# Nanobody design against threonine-phosphate decarboxylase

The target was a threonine-phosphate decarboxylase from Pseudomonadota, and its sequence here may represent just one domain. The site was a largely helical surface that mixed hydrophobic and polar side chains. The binder was a 122-residue nanobody (VHH), numbered sequentially along its chain. All structures were modeled, and every verdict on binding was a prediction from the modeled interface rather than a measurement.

Target sequence: MLADRPAQHLQRQRLLIDSARLQQLLTVNGLEPSGGCALFQRVELANAAQLHGFLAERGVLVRLFNTPPGIRFGLPADEPGWQRLARGLSDFQQRYK

Starting nanobody: QVQLVESGGGSAQPGGSLRLSCAVSGSDLSNGIVGWFRQAPGKQRELVARILLDFGVTNYADSVKGRFTISRDNGWNTVYLQSNSLKPEDSAVYYCNVRLTPLATLRTYDYWGQGTQVTVSS

The two are predicted to dock like this:
Amino acid sequence: MLADRPAQHLQRQRLLIDSARLQQLLTVNGLEPSGGCALFQRVELANAAQLHGFLAERGVLVRLFNTPPGIRFGLPADEPGWQRLARGLSDFQQRYK
Amino acid sequence: QVQLVESGGGSAQPGGSLRLSCAVSGSDLSNGIVGWFRQAPGKQRELVARILLDFGVTNYADSVKGRFTISRDNGWNTVYLQSNSLKPEDSAVYYCNVRLTPLATLRTYDYWGQGTQVTVSS
């Protein structure tokens, strides 16, 4: 049994905070997660390919699924990544909603 | 416990303005979505506008885009809905909603205010 260390506890807490952050960011942009875990969230949507391309043009890489159409969002590695994702999602929902 | 206090409702004439306020207390709101929903008689409650406090990202119903603006104060304790160019169709009970996702659960919780009436004369 591995002993739980302060650094490992802080990393787990950060992961949980980031997972909730991602969930709320998707929700406010009208994207309801259909499944996920601490590391990623899946969202089913008919225009998944359009969103995927839109985000890629803005430096946001997500995983596209075709059956059913959907996107898997991972946790950004740093705050600039978070801001790019947030801006990309906000611009998409304003442009195509 | 999350507490929501709504204010700013009342009567307006067509083309007028009202500013709704929702004061939120009792929880960490750093990752909260605060929004306004409305319900007219005989209709389902509908989203009007919401803001993710962390990023300042907003979302609006098509029926209010360009007329209503949601915003937050610097402390993120109060969220406002500036409702301009009001129409009789905007008459409804307006509810403040706070959606939180506590750590470790991925579960969302919704908290609702008591509602405030907005009446736009025809």

Each mutant was compared with the best design up to that point, called the parent. All mutations were in the nanobody.

## 1. I51L/V57I

In CDR2, I51 only grazed target V28, while V57 lay against target V28 and S90. The pair was predicted to impair binding severely. L51 made no lasting contact, I57 traded S90 for A86, and the hydrogen bonds from binder R99 and T101 to target Q24 disappeared. These conservative changes may have disturbed the fit as far away as CDR3.

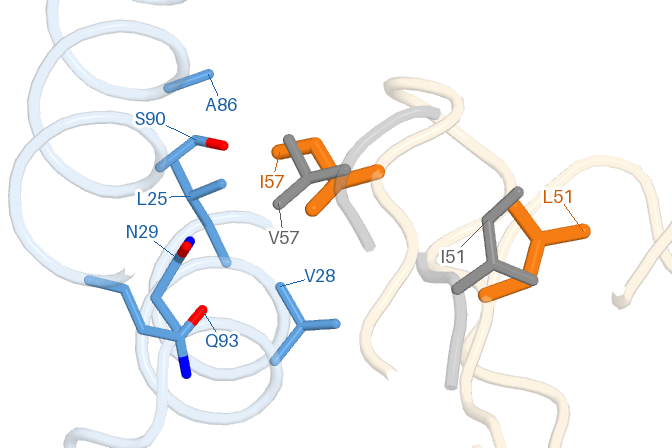
V57I and I51L near target V28, A86 and S90, with old side chains gray, new ones orange and target residues blue. Throughout, dashed lines are the polar contacts of just the one model drawn; some don't hold up in repeat predictions, and the text doesn't count them.

## 2. L103M/A104V/L106F

In CDR3, L103 touched target I17 and A104 had no regular partner. L106 met target S19 and made a backbone hydrogen bond to Q23. Predicted binding was greatly impaired. The mutant could not be placed reliably, so no contacts were available to explain the loss.

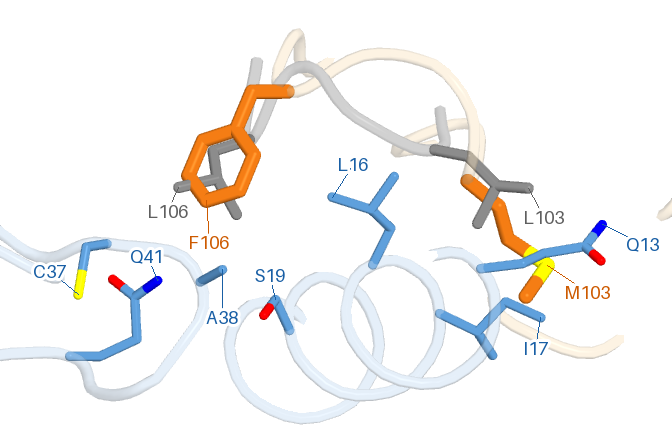
L106F and L103M overlaid on the parent's pose, near target L16, I17 and S19.

## 3. G32A/L52I

G32 in CDR1 brushed target Q24, and L52 in CDR2 rested on target Q24, L25 and V28. These mutations were predicted to impair binding sharply. No dependable complex emerged. Alanine restricts the backbone more than glycine, and isoleucine branches earlier than leucine, so either could have spoiled a close fit.

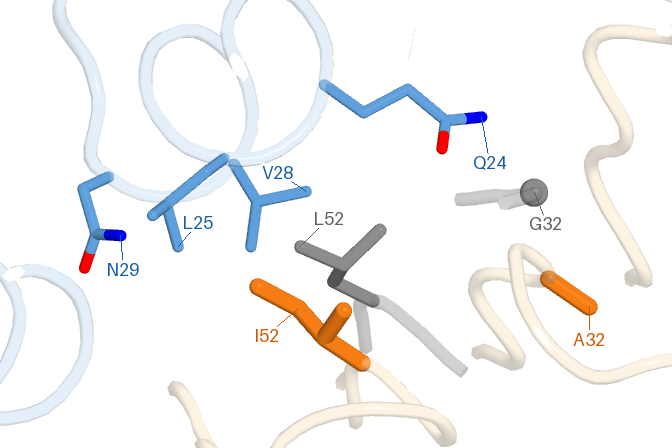
L52I and G32A beside target Q24, L25 and V28.

## 4. N31Y/G32L/T58Q

Binder N31 and T58 made backbone hydrogen bonds to target Q24 and Q93, respectively, and G32 lay at the edge of Q24. The combination was predicted to impair binding heavily. Y31 kept its bond and spread over I17, R21 and Q24. However, L32 found no partner, Q58 only skimmed Q93, and binder T101 no longer lay against Q24. The tyrosine's added surface apparently did not offset these losses.

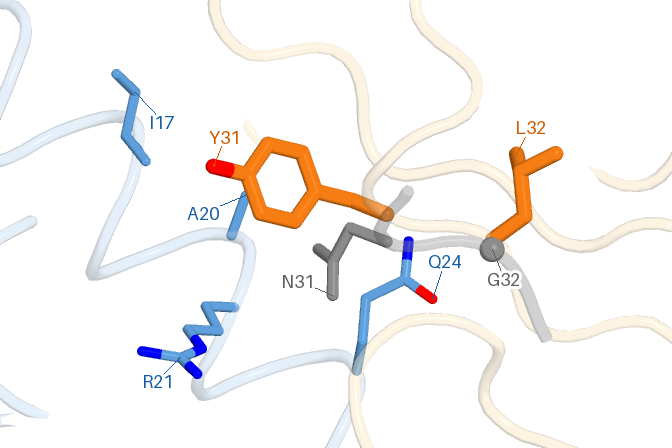
N31Y and G32L near target I17, R21 and Q24.

## 5. R50L/F55Y

In CDR2, R50 hydrogen-bonded to the backbone of target T27 and leaned on V28. F55 sat among target R21, L25, W82, Q83 and A86. A large impairment of binding was predicted, and the mutant's position was uncertain. Leucine could not supply arginine's hydrogen bond, and tyrosine added a hydroxyl to a partly hydrophobic pocket, so either might have been responsible.

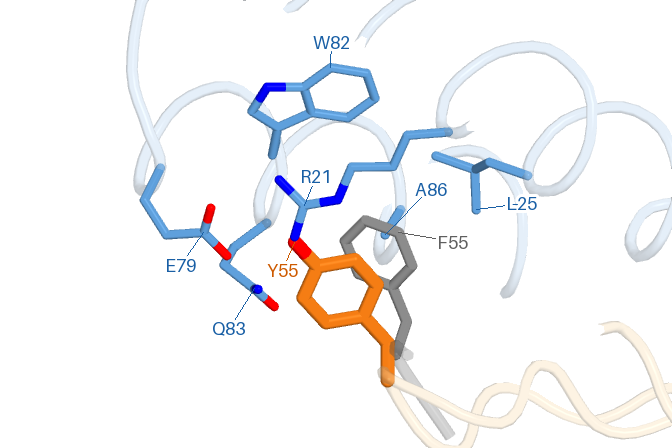
F55Y overlaid on the parent's pose, with target R21, L25, W82 and A86.

## 6. V57K/L100V/L106P

Binder V57 contacted target V28 and S90, L100 grazed Q24, and L106 engaged S19 and Q23. This mutant was predicted to impair binding drastically and gave no trustworthy placement. A charge beside hydrophobic V28 and a proline constraining the CDR3 backbone were both plausible causes.

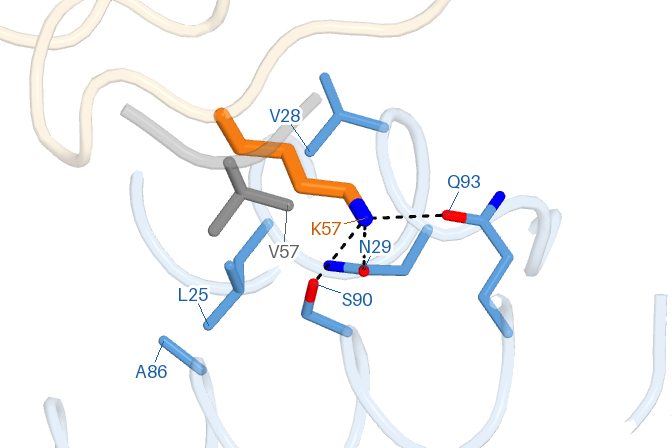
V57K near target V28, A86 and S90.

## 7. I33N/L106Y

I33 in CDR1 covered target Q24, T27 and V28, while L106 met S19 and bonded to Q23. Predicted binding was again greatly impaired. The nanobody moved, leaving N33 touching only V28 and Y106 against Q23 without the backbone bond. Binder R50 exchanged its bond to T27 for bonds to V28 and Q93, and L52 left Q24 and L25. Losing hydrophobic cover at the center may have loosened the original fit.

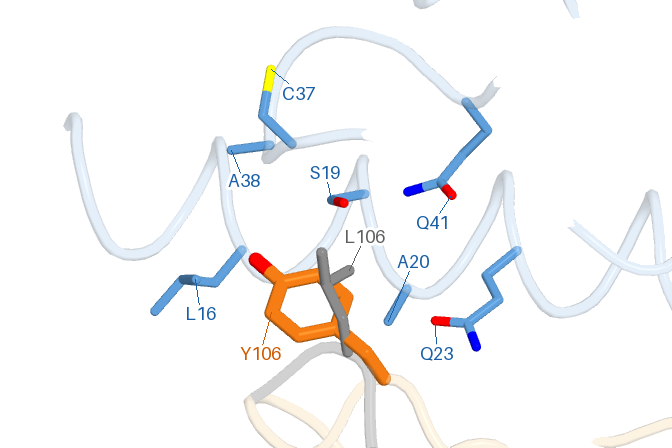
L106Y near target S19, A20 and Q23.

## 8. R50Y/F55L

Binder R50 bonded to the backbone of target T27, and F55 occupied the pocket around L25 and W82. Together the mutations were predicted to impair binding severely. The complex was too uncertain to read contacts from, and the effect of losing arginine could not be separated from that of losing the ring.

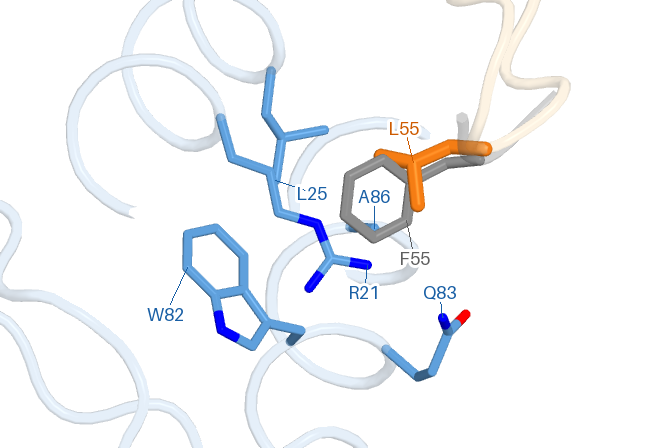
F55L overlaid on the parent's pose, with target R21, L25 and W82.

## 9. F55Y

This mutation added only a hydroxyl to the binder ring that met target R21, L25, W82, Q83 and A86. It was predicted to impair binding greatly, with no reliable placement. The pocket probably lacked room or a partner for the hydroxyl. This change alone could have accounted for mutant 5.

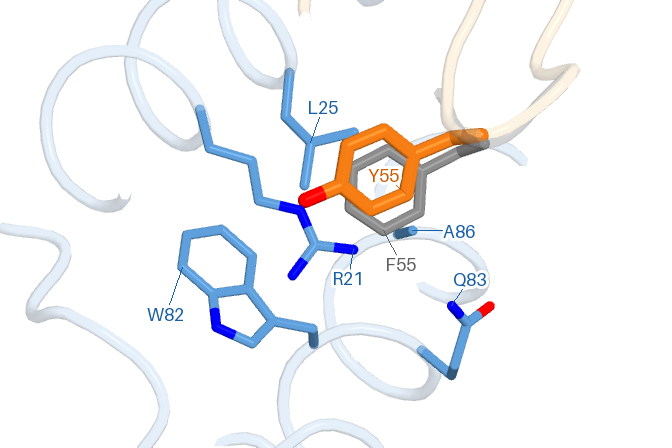
F55Y laid onto the parent's pose, among target R21, L25, W82, Q83 and A86.

## 10. F55T/R107N

Binder F55 filled the same pocket, whereas R107 in CDR3 had no consistent target contact. The prediction was a steep impairment of binding, and no credible complex formed. Threonine may have been too short and polar to cover target L25, although R107N could have contributed.

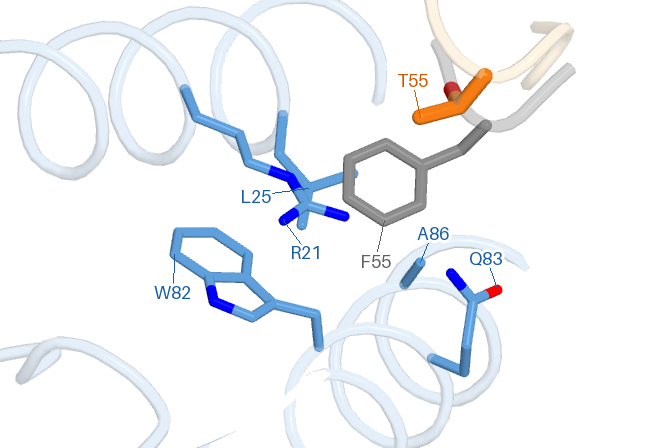
F55T near target R21, L25 and W82.

## 11. T101P

T101 in CDR3 lay against target A20 and Q24 and hydrogen-bonded to Q24. Proline was predicted to improve binding, and this mutant became the parent. P101 kept both packing partners without the hydrogen bond. Binder N31 gained contact with R21, while L103 left I17 and L106 left S19. A compact nonpolar side chain may have suited the surface at A20 better than a hydroxyl did.

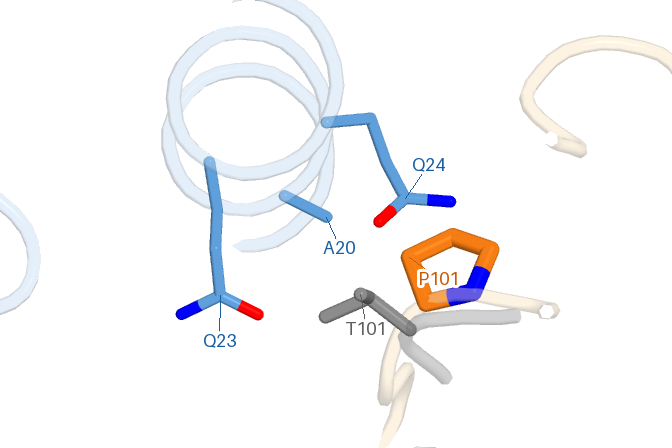
T101P beside target A20, Q23 and Q24.

## 12. F55L/P101V

Binder F55 had begun in the pocket around target L25 and W82, and P101 touched A20 and Q24. The pair was predicted to improve binding and was carried forward. L55 contacted just R21 and L25, while V101 reached Q23 as well as A20 and Q24. Binder N31 lost some contacts but settled against A20. Binder D62 gained a salt bridge to target K97, although this also brought the like-charged binder K65 close.

Neither mutation was isolated, but valine fitted the apparent nonpolar preference at 101. An aromatic ring at 55 was evidently dispensable here, suggesting that mutant 8 had suffered from R50Y or from its different CDR3.

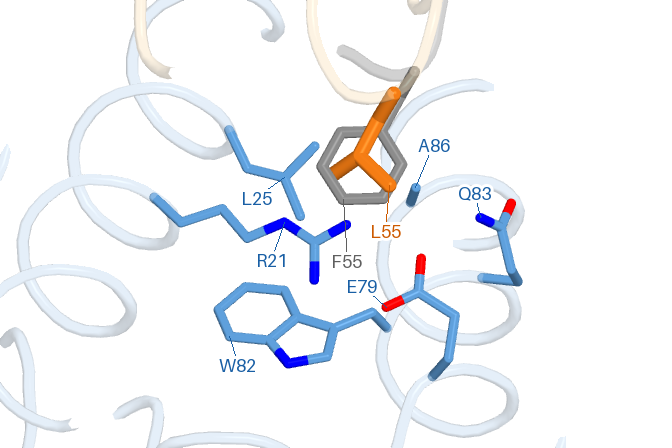
F55L near target R21, L25, W82 and A86.

## 13. R99N/P102I/T108P

In CDR3, R99 made a backbone hydrogen bond to target Q24, P102 had no lasting contact, and T108 brushed Q23. Binding was predicted to improve, making this the new parent. N99 kept the backbone bond and also bonded to Q24 through its side chain, while I102 and P108 stayed clear of the target. Binder R50 gained packing against T27 and L106 regained S19, though the D62 salt bridge and an L103 contact with L16 were lost. Amide pairing with Q24 was a plausible benefit, but the other mutations might have helped shape the loop.

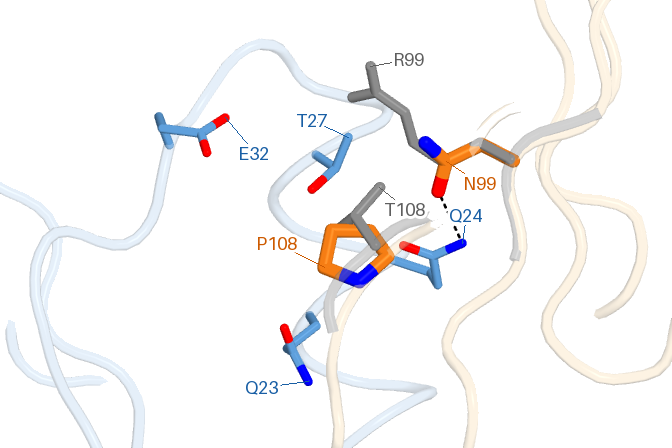
R99N and T108P near target Q23, Q24 and T27.

## 14. I33Y/D54Y

Binder I33 covered target Q24, T27 and V28, and D54 in CDR2 formed a salt bridge with R21. The two tyrosines were predicted to impair binding greatly. The nanobody was displaced, with Y33 touching Q24 and V28 and Y54 finding no partner. Binder L55 and V57 gained contacts around Q83, A86 and R87, but R50 let go of T27. Crowding at 33 and the missing charge pair were both likely contributors.

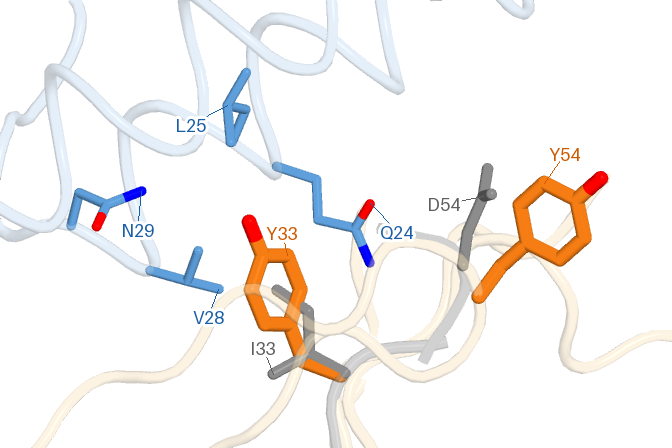
I33Y and D54Y near target Q24, L25 and V28, with the parent overlaid on the mutant's pose.

## 15. D54Y/N99S/L106Q

Binder D54 paired with target R21, and N99 bonded to Q24. L106 lay against L16, S19 and A38 and kept its backbone bond to Q23. Predicted binding was severely impaired, and the placement was unreliable. The mutant removed a charge, shortened a hydrogen-bonding side chain and made a hydrophobic contact polar, any of which could have mattered.

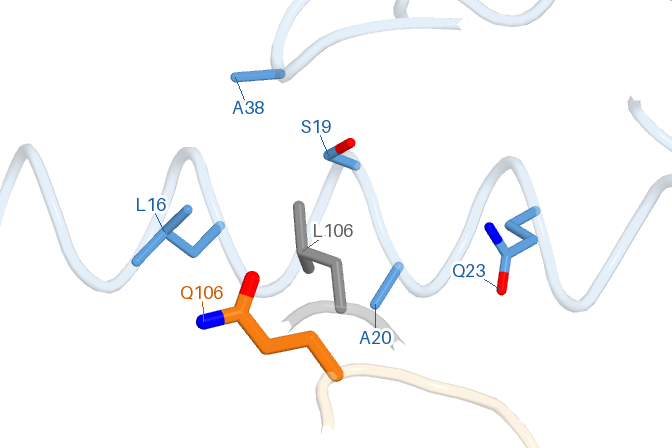
L106Q near target L16, S19 and A38.

## 16. L106M

Here only binder L106 changed, from its seat against target L16, S19 and A38. Methionine was predicted to leave binding about the same, so the parent stayed. M106 touched L16, S19 and A20 without the backbone bond to Q23. This edge of the site seemed to tolerate a flexible hydrophobic side chain of similar size.

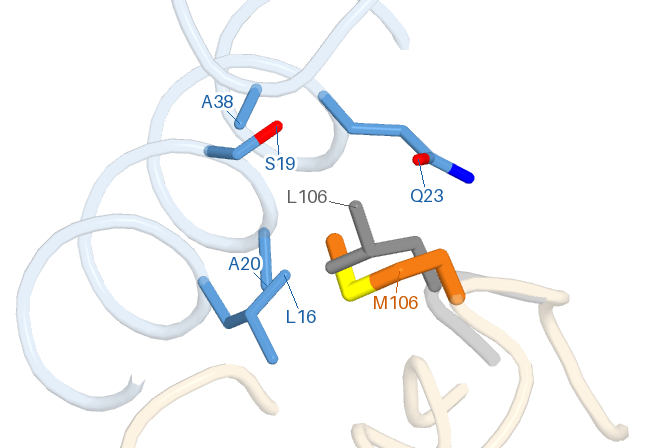
L106M near target L16, S19, A20 and A38.

## The resulting design

Mutant 13 was the best design, carrying F55L/R99N/T101V/P102I/T108P relative to the start. Its modeled interface was confident, and it was predicted to improve binding greatly over the starting nanobody.

Final nanobody: QVQLVESGGGSAQPGGSLRLSCAVSGSDLSNGIVGWFRQAPGKQRELVARILLDLGVTNYADSVKGRFTISRDNGWNTVYLQSNSLKPEDSAVYYCNVNLVILATLRPYDYWGQGTQVTVSS

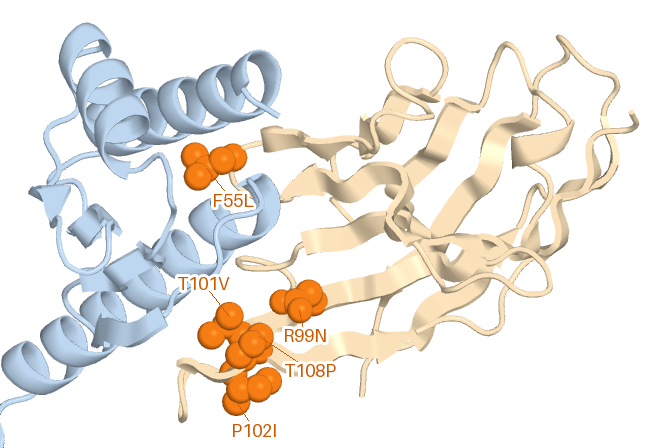
The final complex, with the target pale blue, the nanobody pale orange and side chains that differ from the start as orange spheres.

## What the predictions favored

The interface centered on target Q24, L25, T27 and V28. The predictions favored covering this patch with aliphatic binder residues I33, L52 and V57, with hydrogen bonds from N31 and N99 to Q24 and from R50 and N59 to the target backbone. Binder D54 supplied a negative charge opposite target R21.

Position 101 favored a compact nonpolar residue, proline or valine, against target A20. Position 55 accepted phenylalanine or, alongside V101, leucine against target R21 and L25. At the edge, L103 covered target I17, and leucine or methionine suited 106 beside target L16.

The clearest change to avoid was tyrosine at 55. Predicted binding also fell sharply whenever G32, I33, R50, L52, D54 or V57 was replaced, or 106 became aromatic, polar or proline. Those mutations always came with others, so they were grounds for caution rather than individually established penalties.